A phenylalanine near the end of a helix is the landmark of this site on LYR motif-containing protein 9 from Digenea. Several side chains of the starting binder, a 121-residue nanobody, gather around its ring.

Target sequence: MSTPRTPLGLYLYLLRKVRQLPPDVQEHYRHHIRQQFNSHADEDDAGRIQQIIHKAVDDMNWLLKKVRIEFTKNLF

Starting nanobody: EVQLVESGGGLVQAGGSLRLSCAASGRTSGILAMGWFRQAPGKERTFVARIKWKDGSTYYADSVKGRFTISRDNAKNTVYLQMNSLKPEDTAIYYCAALVEVSPDEDEFYWGQGTQVTVSS

Co-folded model of the target and the binder:
Amino acid sequence: MSTPRTPLGLYLYLLRKVRQLPPDVQEHYRHHIRQQFNSHADEDDAGRIQQIIHKAVDDMNWLLKKVRIEFTKNLF
Amino acid sequence: EVQLVESGGGLVQAGGSLRLSCAASGRTSGILAMGWFRQAPGKERTFVARIKWKDGSTYYADSVKGRFTISRDNAKNTVYLQMNSLKPEDTAIYYCAALVEVSPDEDEFYWGQGTQVTVSS
């Protein structure tokens, strides 16, 4: 799945990534993502939008990395 | 999409044994590895064991080595966790997980619902 370039693409990307988190925290992160989108709904500066997207993707990837670390050790 | 269903949890006395199963269904052709995590009440989820799907190689957390054995049945897309010499510290919800290649250079994690294991002293 490619890195999102738009707010809607980011929203869908993050919701798909939340499914990879352990079941007990998924609803918490779904609500967090929804709240962040509502709080940035009026943003129209292209540079600022790209900064928000980049940070949100990096934060989610860091979180998934923590979940995966021992499971993927010596896997490849 | 892959669905994972755990079974085999229950109540057992210390020193006893249980065998957990996790069956994968759906688009299972891309499974790279399957394994187990566990979470005791109020604690962080920790890794238990995983098995590579192609060659069957295993990896275990130090706390379970020698007591737990992970195995697989590729034909049934099922992973097993044989838990021997159980201790009260092994009490947790056990979650099955799978790493699945969904496209070139892209993999995704899938999770089961969890099965409770309770080890009484």

Residues are numbered sequentially along each chain, without an antibody numbering scheme. The phenylalanine is target F71, and just beyond it the helix gives way to a tail running from K73 to F76. A second target patch, Q20 through D24, meets the nanobody's framework and CDR3.

All structures and outcomes here are computed, not measured, with each effect drawn from a comparison of predicted interfaces. Every trial makes a swap in the parent, meaning the best design so far.

## Trial 1: R50->K

Binder R50, in CDR2, hydrogen bonds to the backbone of target F71 and K73 and packs against F71 and L75. With lysine here, predicted affinity goes up, and R50->K joins the parent.

K50 gives up the L75 contact in this model but adds a hydrogen bond to the target's E70 backbone, while binder Y59 gains one to the backbone of target N74. Helix ends expose carbonyl oxygens, and lysine's compact charged tip may fit among them better than arginine's broad, flat one.

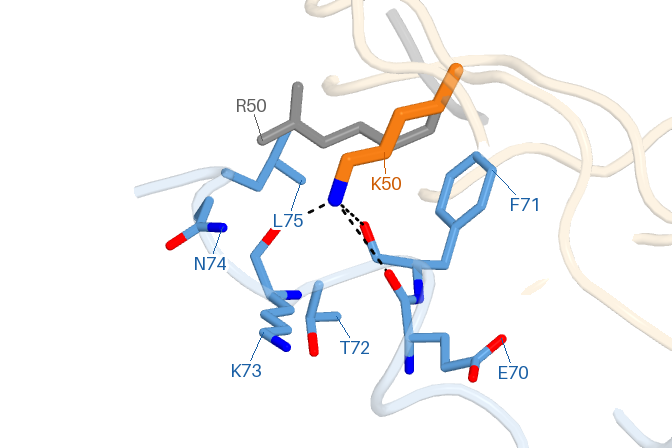
R50->K beside target E70 through L75, with the old side chain gray, the new one orange and target residues blue. Throughout, dashed lines are the polar contacts of just the one model drawn; the text follows the consensus of the predictions, so the two can differ.

## Trial 2: D107->F

In CDR3, binder D107 makes a salt bridge and a backbone hydrogen bond with target R68. The design carrying phenylalanine is predicted to underperform the parent.

F107 leaves R68 and rests against target F76. The aromatic contact apparently does not repay the lost polar ones.

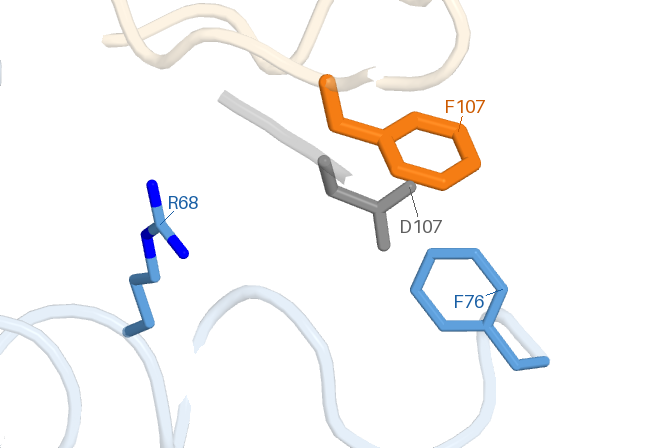
D107->F with target R68 and F76.

## Trial 3: E108->D

Binder E108, also in CDR3, packs against target Q20. In terms of predicted binding, shortening it to aspartate is a step backward.

D108 keeps that packing and even hydrogen bonds to Q20, but binder D107 loses its salt bridge to target R68. The shorter acid may tug the loop into a less favorable position.

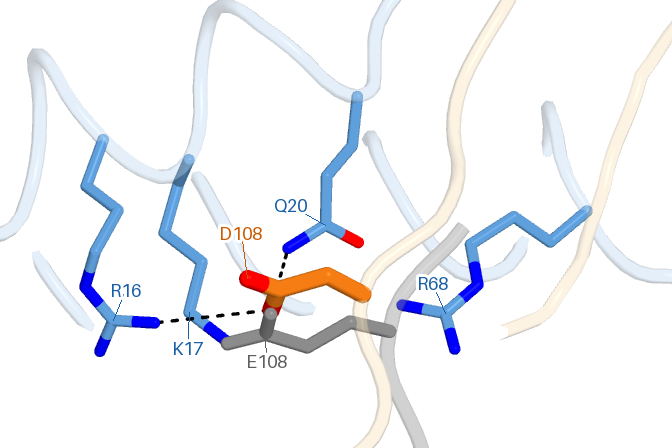
E108->D with target R16, K17, Q20 and R68.

## Trial 4: E108->K

This swap reverses the charge of binder E108, the glutamate lying against target Q20. Predicted affinity drops sharply.

The model cannot place the complex reliably, so there are no new contacts to read. Target R16 and R68 are nearby, which makes repulsion between positive charges a plausible cause.

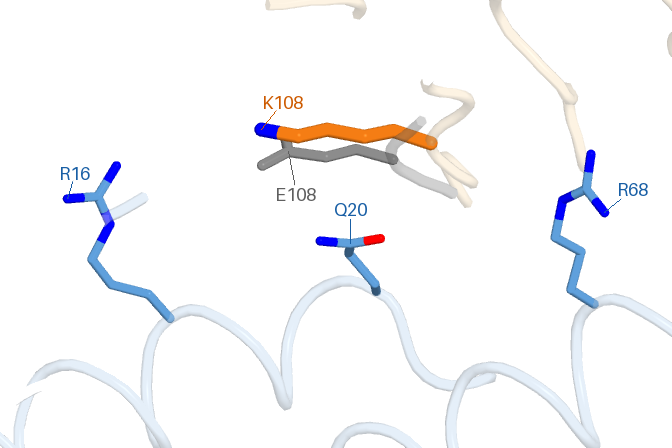
E108->K with target R16, Q20 and R68.

## Trial 5: L32->F

Binder L32, in CDR1, packs against target F76. With phenylalanine in its place, the nanobody is expected to bind less well than the parent.

F32 loses F76 and only grazes target L75. Binder A33 and K52 also lose contacts with L75, although F37 picks up target E70 and Y59 picks up L75. The bigger ring seems to unsettle the target's tail.

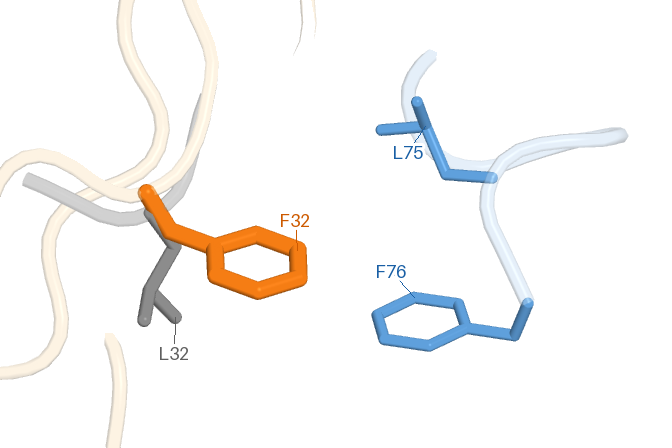
L32->F with target L75 and F76.

## Trial 6: E108->R

Arginine now replaces binder E108 next to target Q20. For predicted binding, this is a long step back from the parent.

R108 still packs against Q20, so contacts alone do not explain the drop. Taken with the lysine result, it suggests that positive charge is unwelcome near the target's arginines.

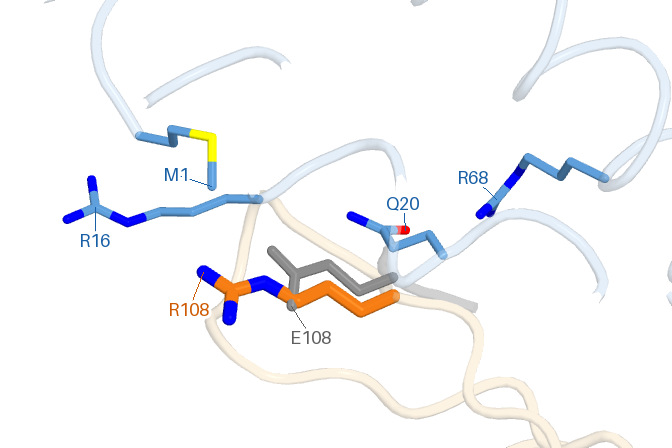
E108->R with target M1, R16, Q20 and R68.

## Trial 7: F109->M

Binder F109, in CDR3, packs against target R68 and F71, and its backbone hydrogen bonds to target Q20. Methionine raises predicted affinity, so F109->M is carried forward alongside R50->K.

M109 keeps those contacts and also packs against Q20. Binder L99 now reaches target R68 and Y59 reaches L75, while the D107 salt bridge and the A33 and K52 contacts with target L75 disappear. A flexible chain may fit between the two target patches better than a rigid ring.

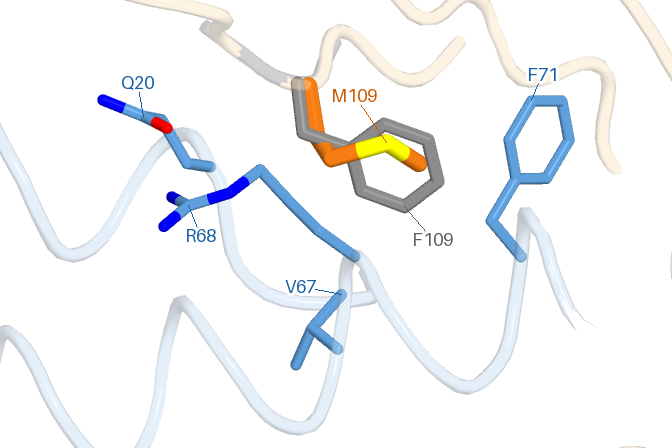
F109->M with target Q20, V67, R68 and F71.

## Trial 8: A33->Q

Binder A33, in CDR1, sits against target F71. The glutamine version matches the parent in predicted binding and is not kept.

Q33 still packs there and hydrogen bonds to the F71 backbone. Binder Q39 bonds to target D24, and K50 trades its packing on target L75 for a bond to the T72 backbone. Polar groups must shed water to make such bonds, which may cancel the benefit.

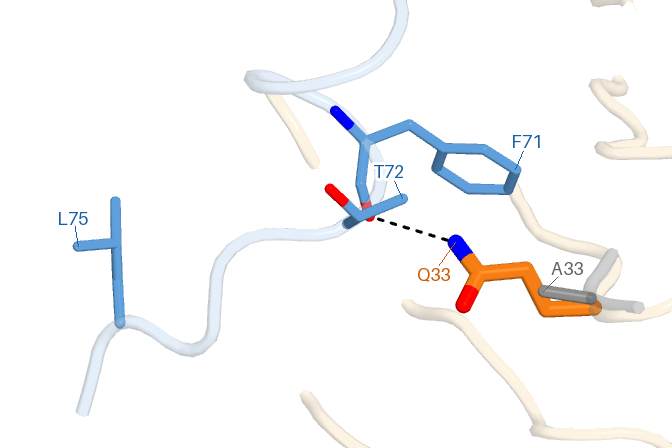
A33->Q with target F71, T72 and L75.

## Trial 9: G35->L

Binder G35, in CDR1, makes only glancing contact with target F71. In predicted binding, leucine here is a large loss.

No dependable binding arrangement emerges. Glycine has no side chain, and a likely reading is that F71 needs the space it leaves open.

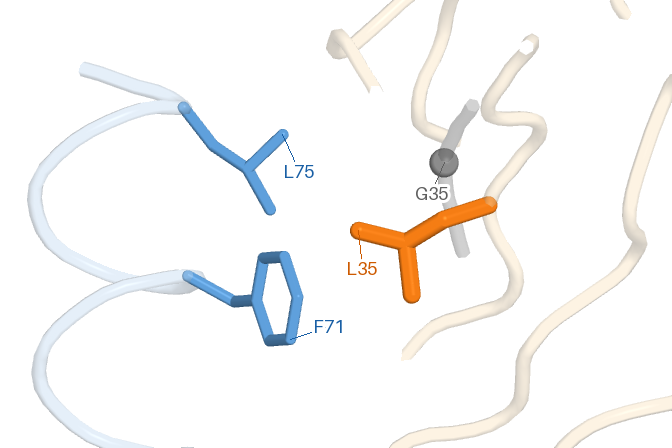
G35->L with target F71 and L75.

## Trial 10: G35->Y

Tyrosine puts an aromatic ring on binder G35, at the edge of target F71. Predicted affinity falls steeply.

Again the model is unsure how the chains meet. With both an aliphatic and an aromatic side chain faring badly, crowding is the simplest inference.

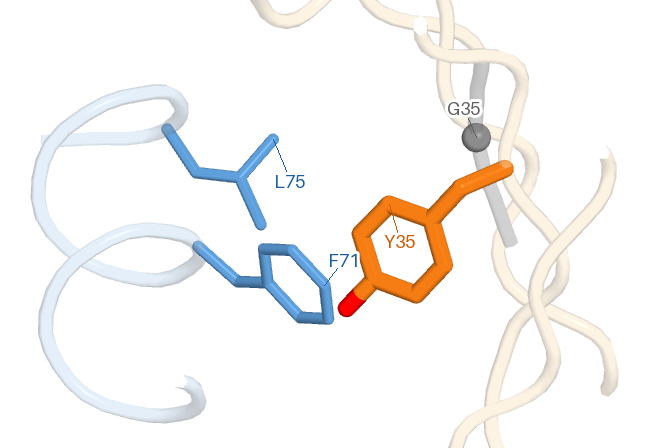
G35->Y with target F71 and L75.

## Trial 11: K52->N

In the current parent, binder K52 of CDR2 simply packs against target L75. The asparagine design is predicted to outperform it, and K52->N joins R50->K and F109->M.

N52 hydrogen bonds to the L75 backbone and packs against both L75 and F76, and binder L99 also reaches target F76. A short amide probably offers the backbone a partner while letting the tail settle close.

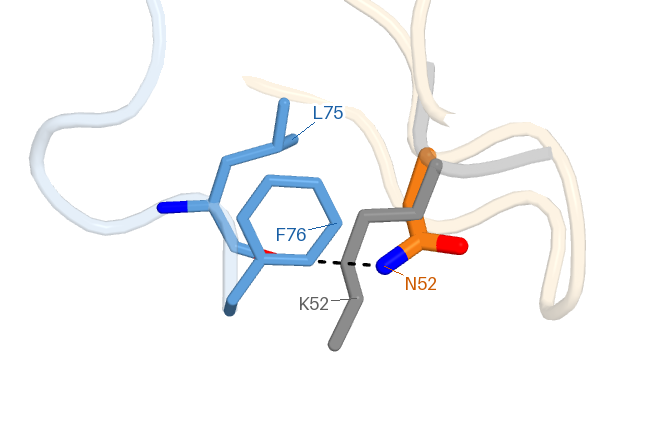
K52->N with target L75 and F76.

## Trial 12: M109->F

Binder M109 packs against target Q20, R68 and F71 and makes a backbone hydrogen bond to Q20. In terms of predicted binding, restoring phenylalanine is a major step backward.

F109 keeps these contacts and adds target V67. The binder's D107 salt bridge returns and W111 bonds to the backbone of target L21, though L99 loses target R68. The contacts do not account for so large a drop, but methionine is now favored in two different parents.

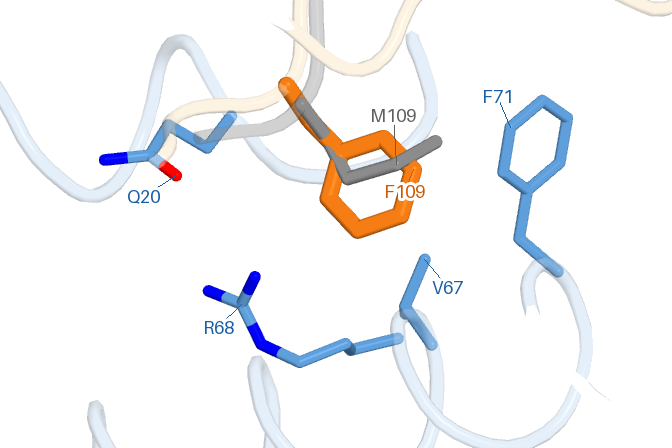
M109->F with target Q20, V67, R68 and F71.

## Trial 13: L99->W

Binder L99, in CDR3, touches target R68, F71 and F76. Tryptophan sends predicted affinity far down.

W99 keeps F71 and F76 and exchanges R68 for T72. Binder A97 gains contact with target F71, and D107 a backbone hydrogen bond with target R68. Despite these additions, the large ring system may be too bulky to seat well.

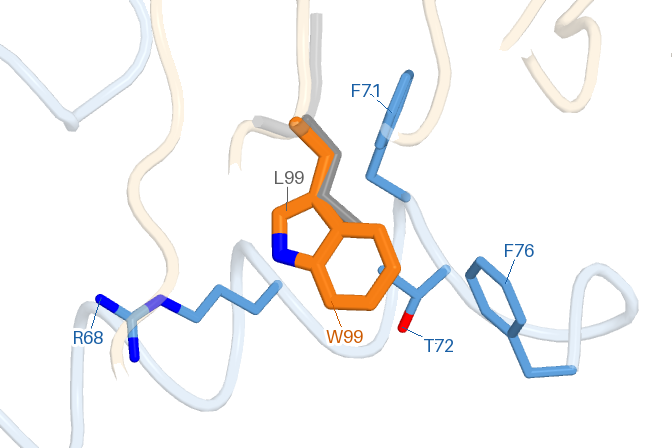
L99->W with target R68, F71, T72 and F76.

## Trial 14: E106->S

Binder E106, in CDR3, just brushes target M1. With serine, the design is predicted to bind about as well as the parent, which stays in place.

S106 has no consistent partner on the target. The fleeting contact with the target's N-terminus was probably worth little.

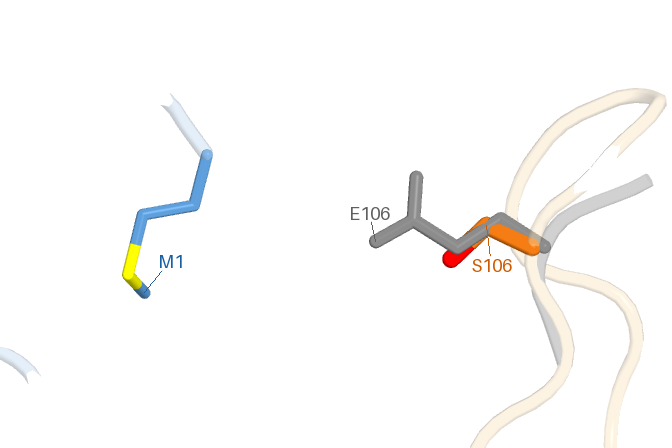
E106->S with target M1.

## Trial 15: E108->S

Serine removes both length and charge from binder E108, which still packs against target Q20. For predicted binding, the swap is a setback.

S108 hardly reaches Q20, and binder M109 loses its backbone hydrogen bond to that residue. All the variants tried here suggest that glutamate's reach and negative charge matter together.

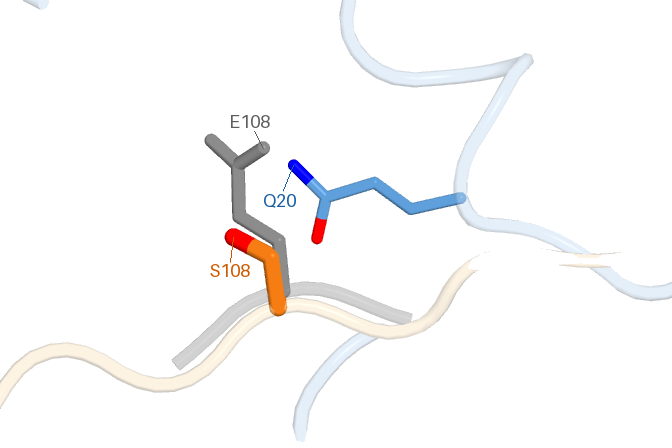
E108->S with target Q20.

## Trial 16: I51->V

Binder I51, in CDR2, has only marginal contact with target L75. Predicted affinity is essentially flat with valine, and the parent stands.

V51 is just as peripheral, though binder A97 gains contact with target F71. Trimming a side chain so little involved in the interface seems to cost nothing.

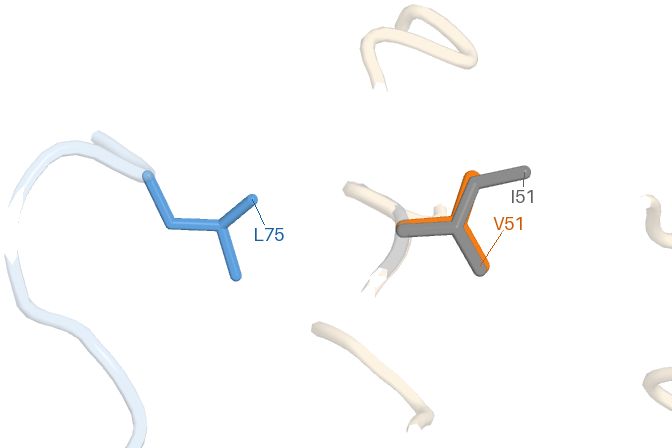
I51->V with target L75.

## Trial 17: L99->V

Valine shrinks binder L99, the leucine against target R68, F71 and F76. This design roughly matches the parent in predicted binding and is not carried forward.

V99 holds on to F71 and gains T72 while releasing R68 and F76. Since valine can lose R68 without a clear penalty, tryptophan's trouble more likely came from its size.

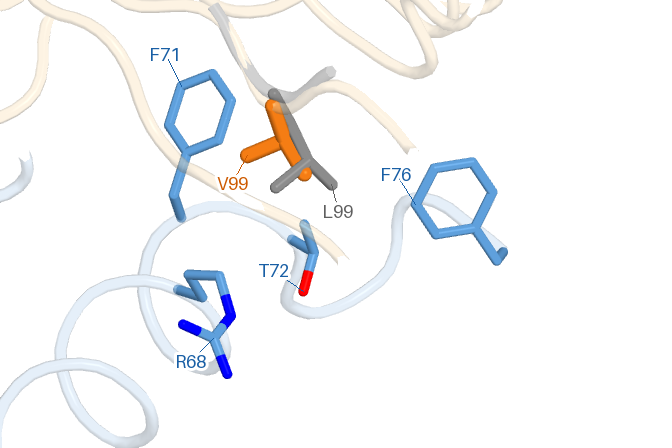
L99->V with target R68, F71, T72 and F76.

## Trial 18: A98->L

Binder A98, in CDR3, lies at the fringe of target F71. In predicted binding, leucine is neither a gain nor a loss, so alanine stays.

L98 makes no lasting target contact, although neighboring A97 now packs against target F71. The extra bulk probably points away from the interface.

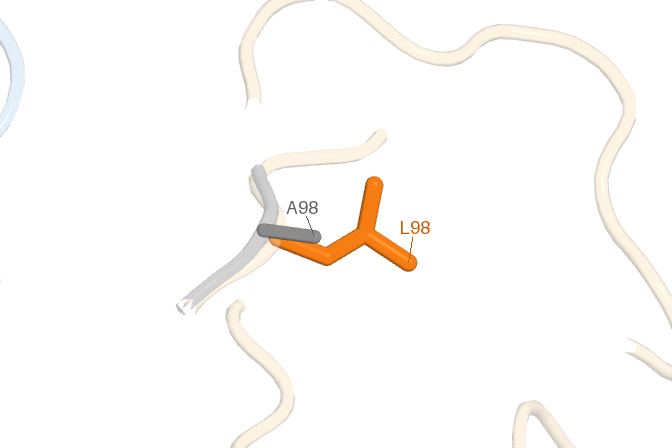
A98->L, with no target residue close enough to be drawn.

## Trial 19: N52->F

Binder N52 hydrogen bonds to the backbone of target L75 and packs against L75 and F76. With phenylalanine, predicted affinity plunges.

F52 has no stable contact with the target. Binder L99 also loses target F76, and W111 loses its packing on target Q20. The ring cannot replace the amide's hydrogen bond and may push the tail away.

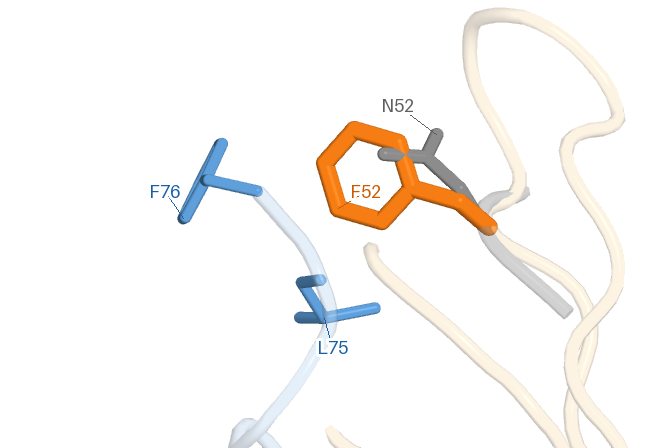
N52->F with target L75 and F76.

## The resulting design

The best design is R50->K + K52->N + F109->M. Its predicted binding is far better than that of the starting nanobody, with moderate confidence in the modelled interface.

Final sequence: EVQLVESGGGLVQAGGSLRLSCAASGRTSGILAMGWFRQAPGKERTFVAKINWKDGSTYYADSVKGRFTISRDNAKNTVYLQMNSLKPEDTAIYYCAALVEVSPDEDEMYWGQGTQVTVSS

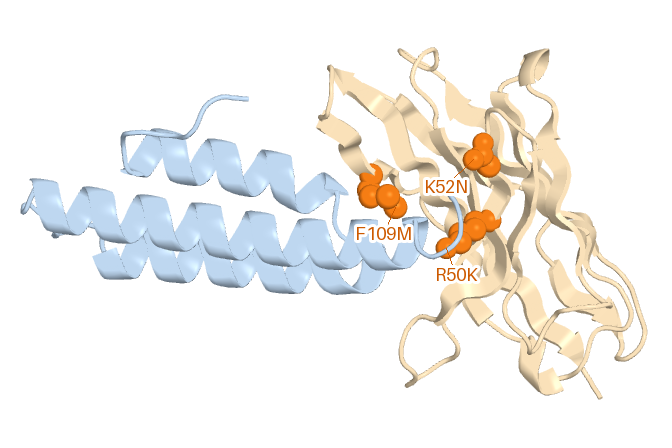
The whole final complex, with the target pale blue, the binder pale orange and the side chains that differ from the start as orange spheres.

## What this target wants

The predictions favor a roomy, mostly hydrophobic seat for target F71, lined by binder A33, F37, L99 and M109. They prefer glycine at binder position 35, a modest aliphatic residue such as leucine or valine at 99, and flexible methionine at 109.

At the target's helix end and tail, they favor polar groups that meet exposed backbone: lysine at binder position 50 and asparagine at 52, with leucine at 32 against target F76. Beside target Q20, glutamate is the preferred residue at binder position 108. The framework completes the modelled interface, with binder W111 and Y95 on the target's Q20 to P23 stretch and R45 forming salt bridges to target D24 and E70, though none of these was varied.

The models argue against positive charge or a shorter side chain at binder position 108, bulk at 35, and the aromatic rings tried at 32, 52, 99, 107 and 109. Around this target's hydrophobic residues, the predictions favor a close fit over a larger side chain.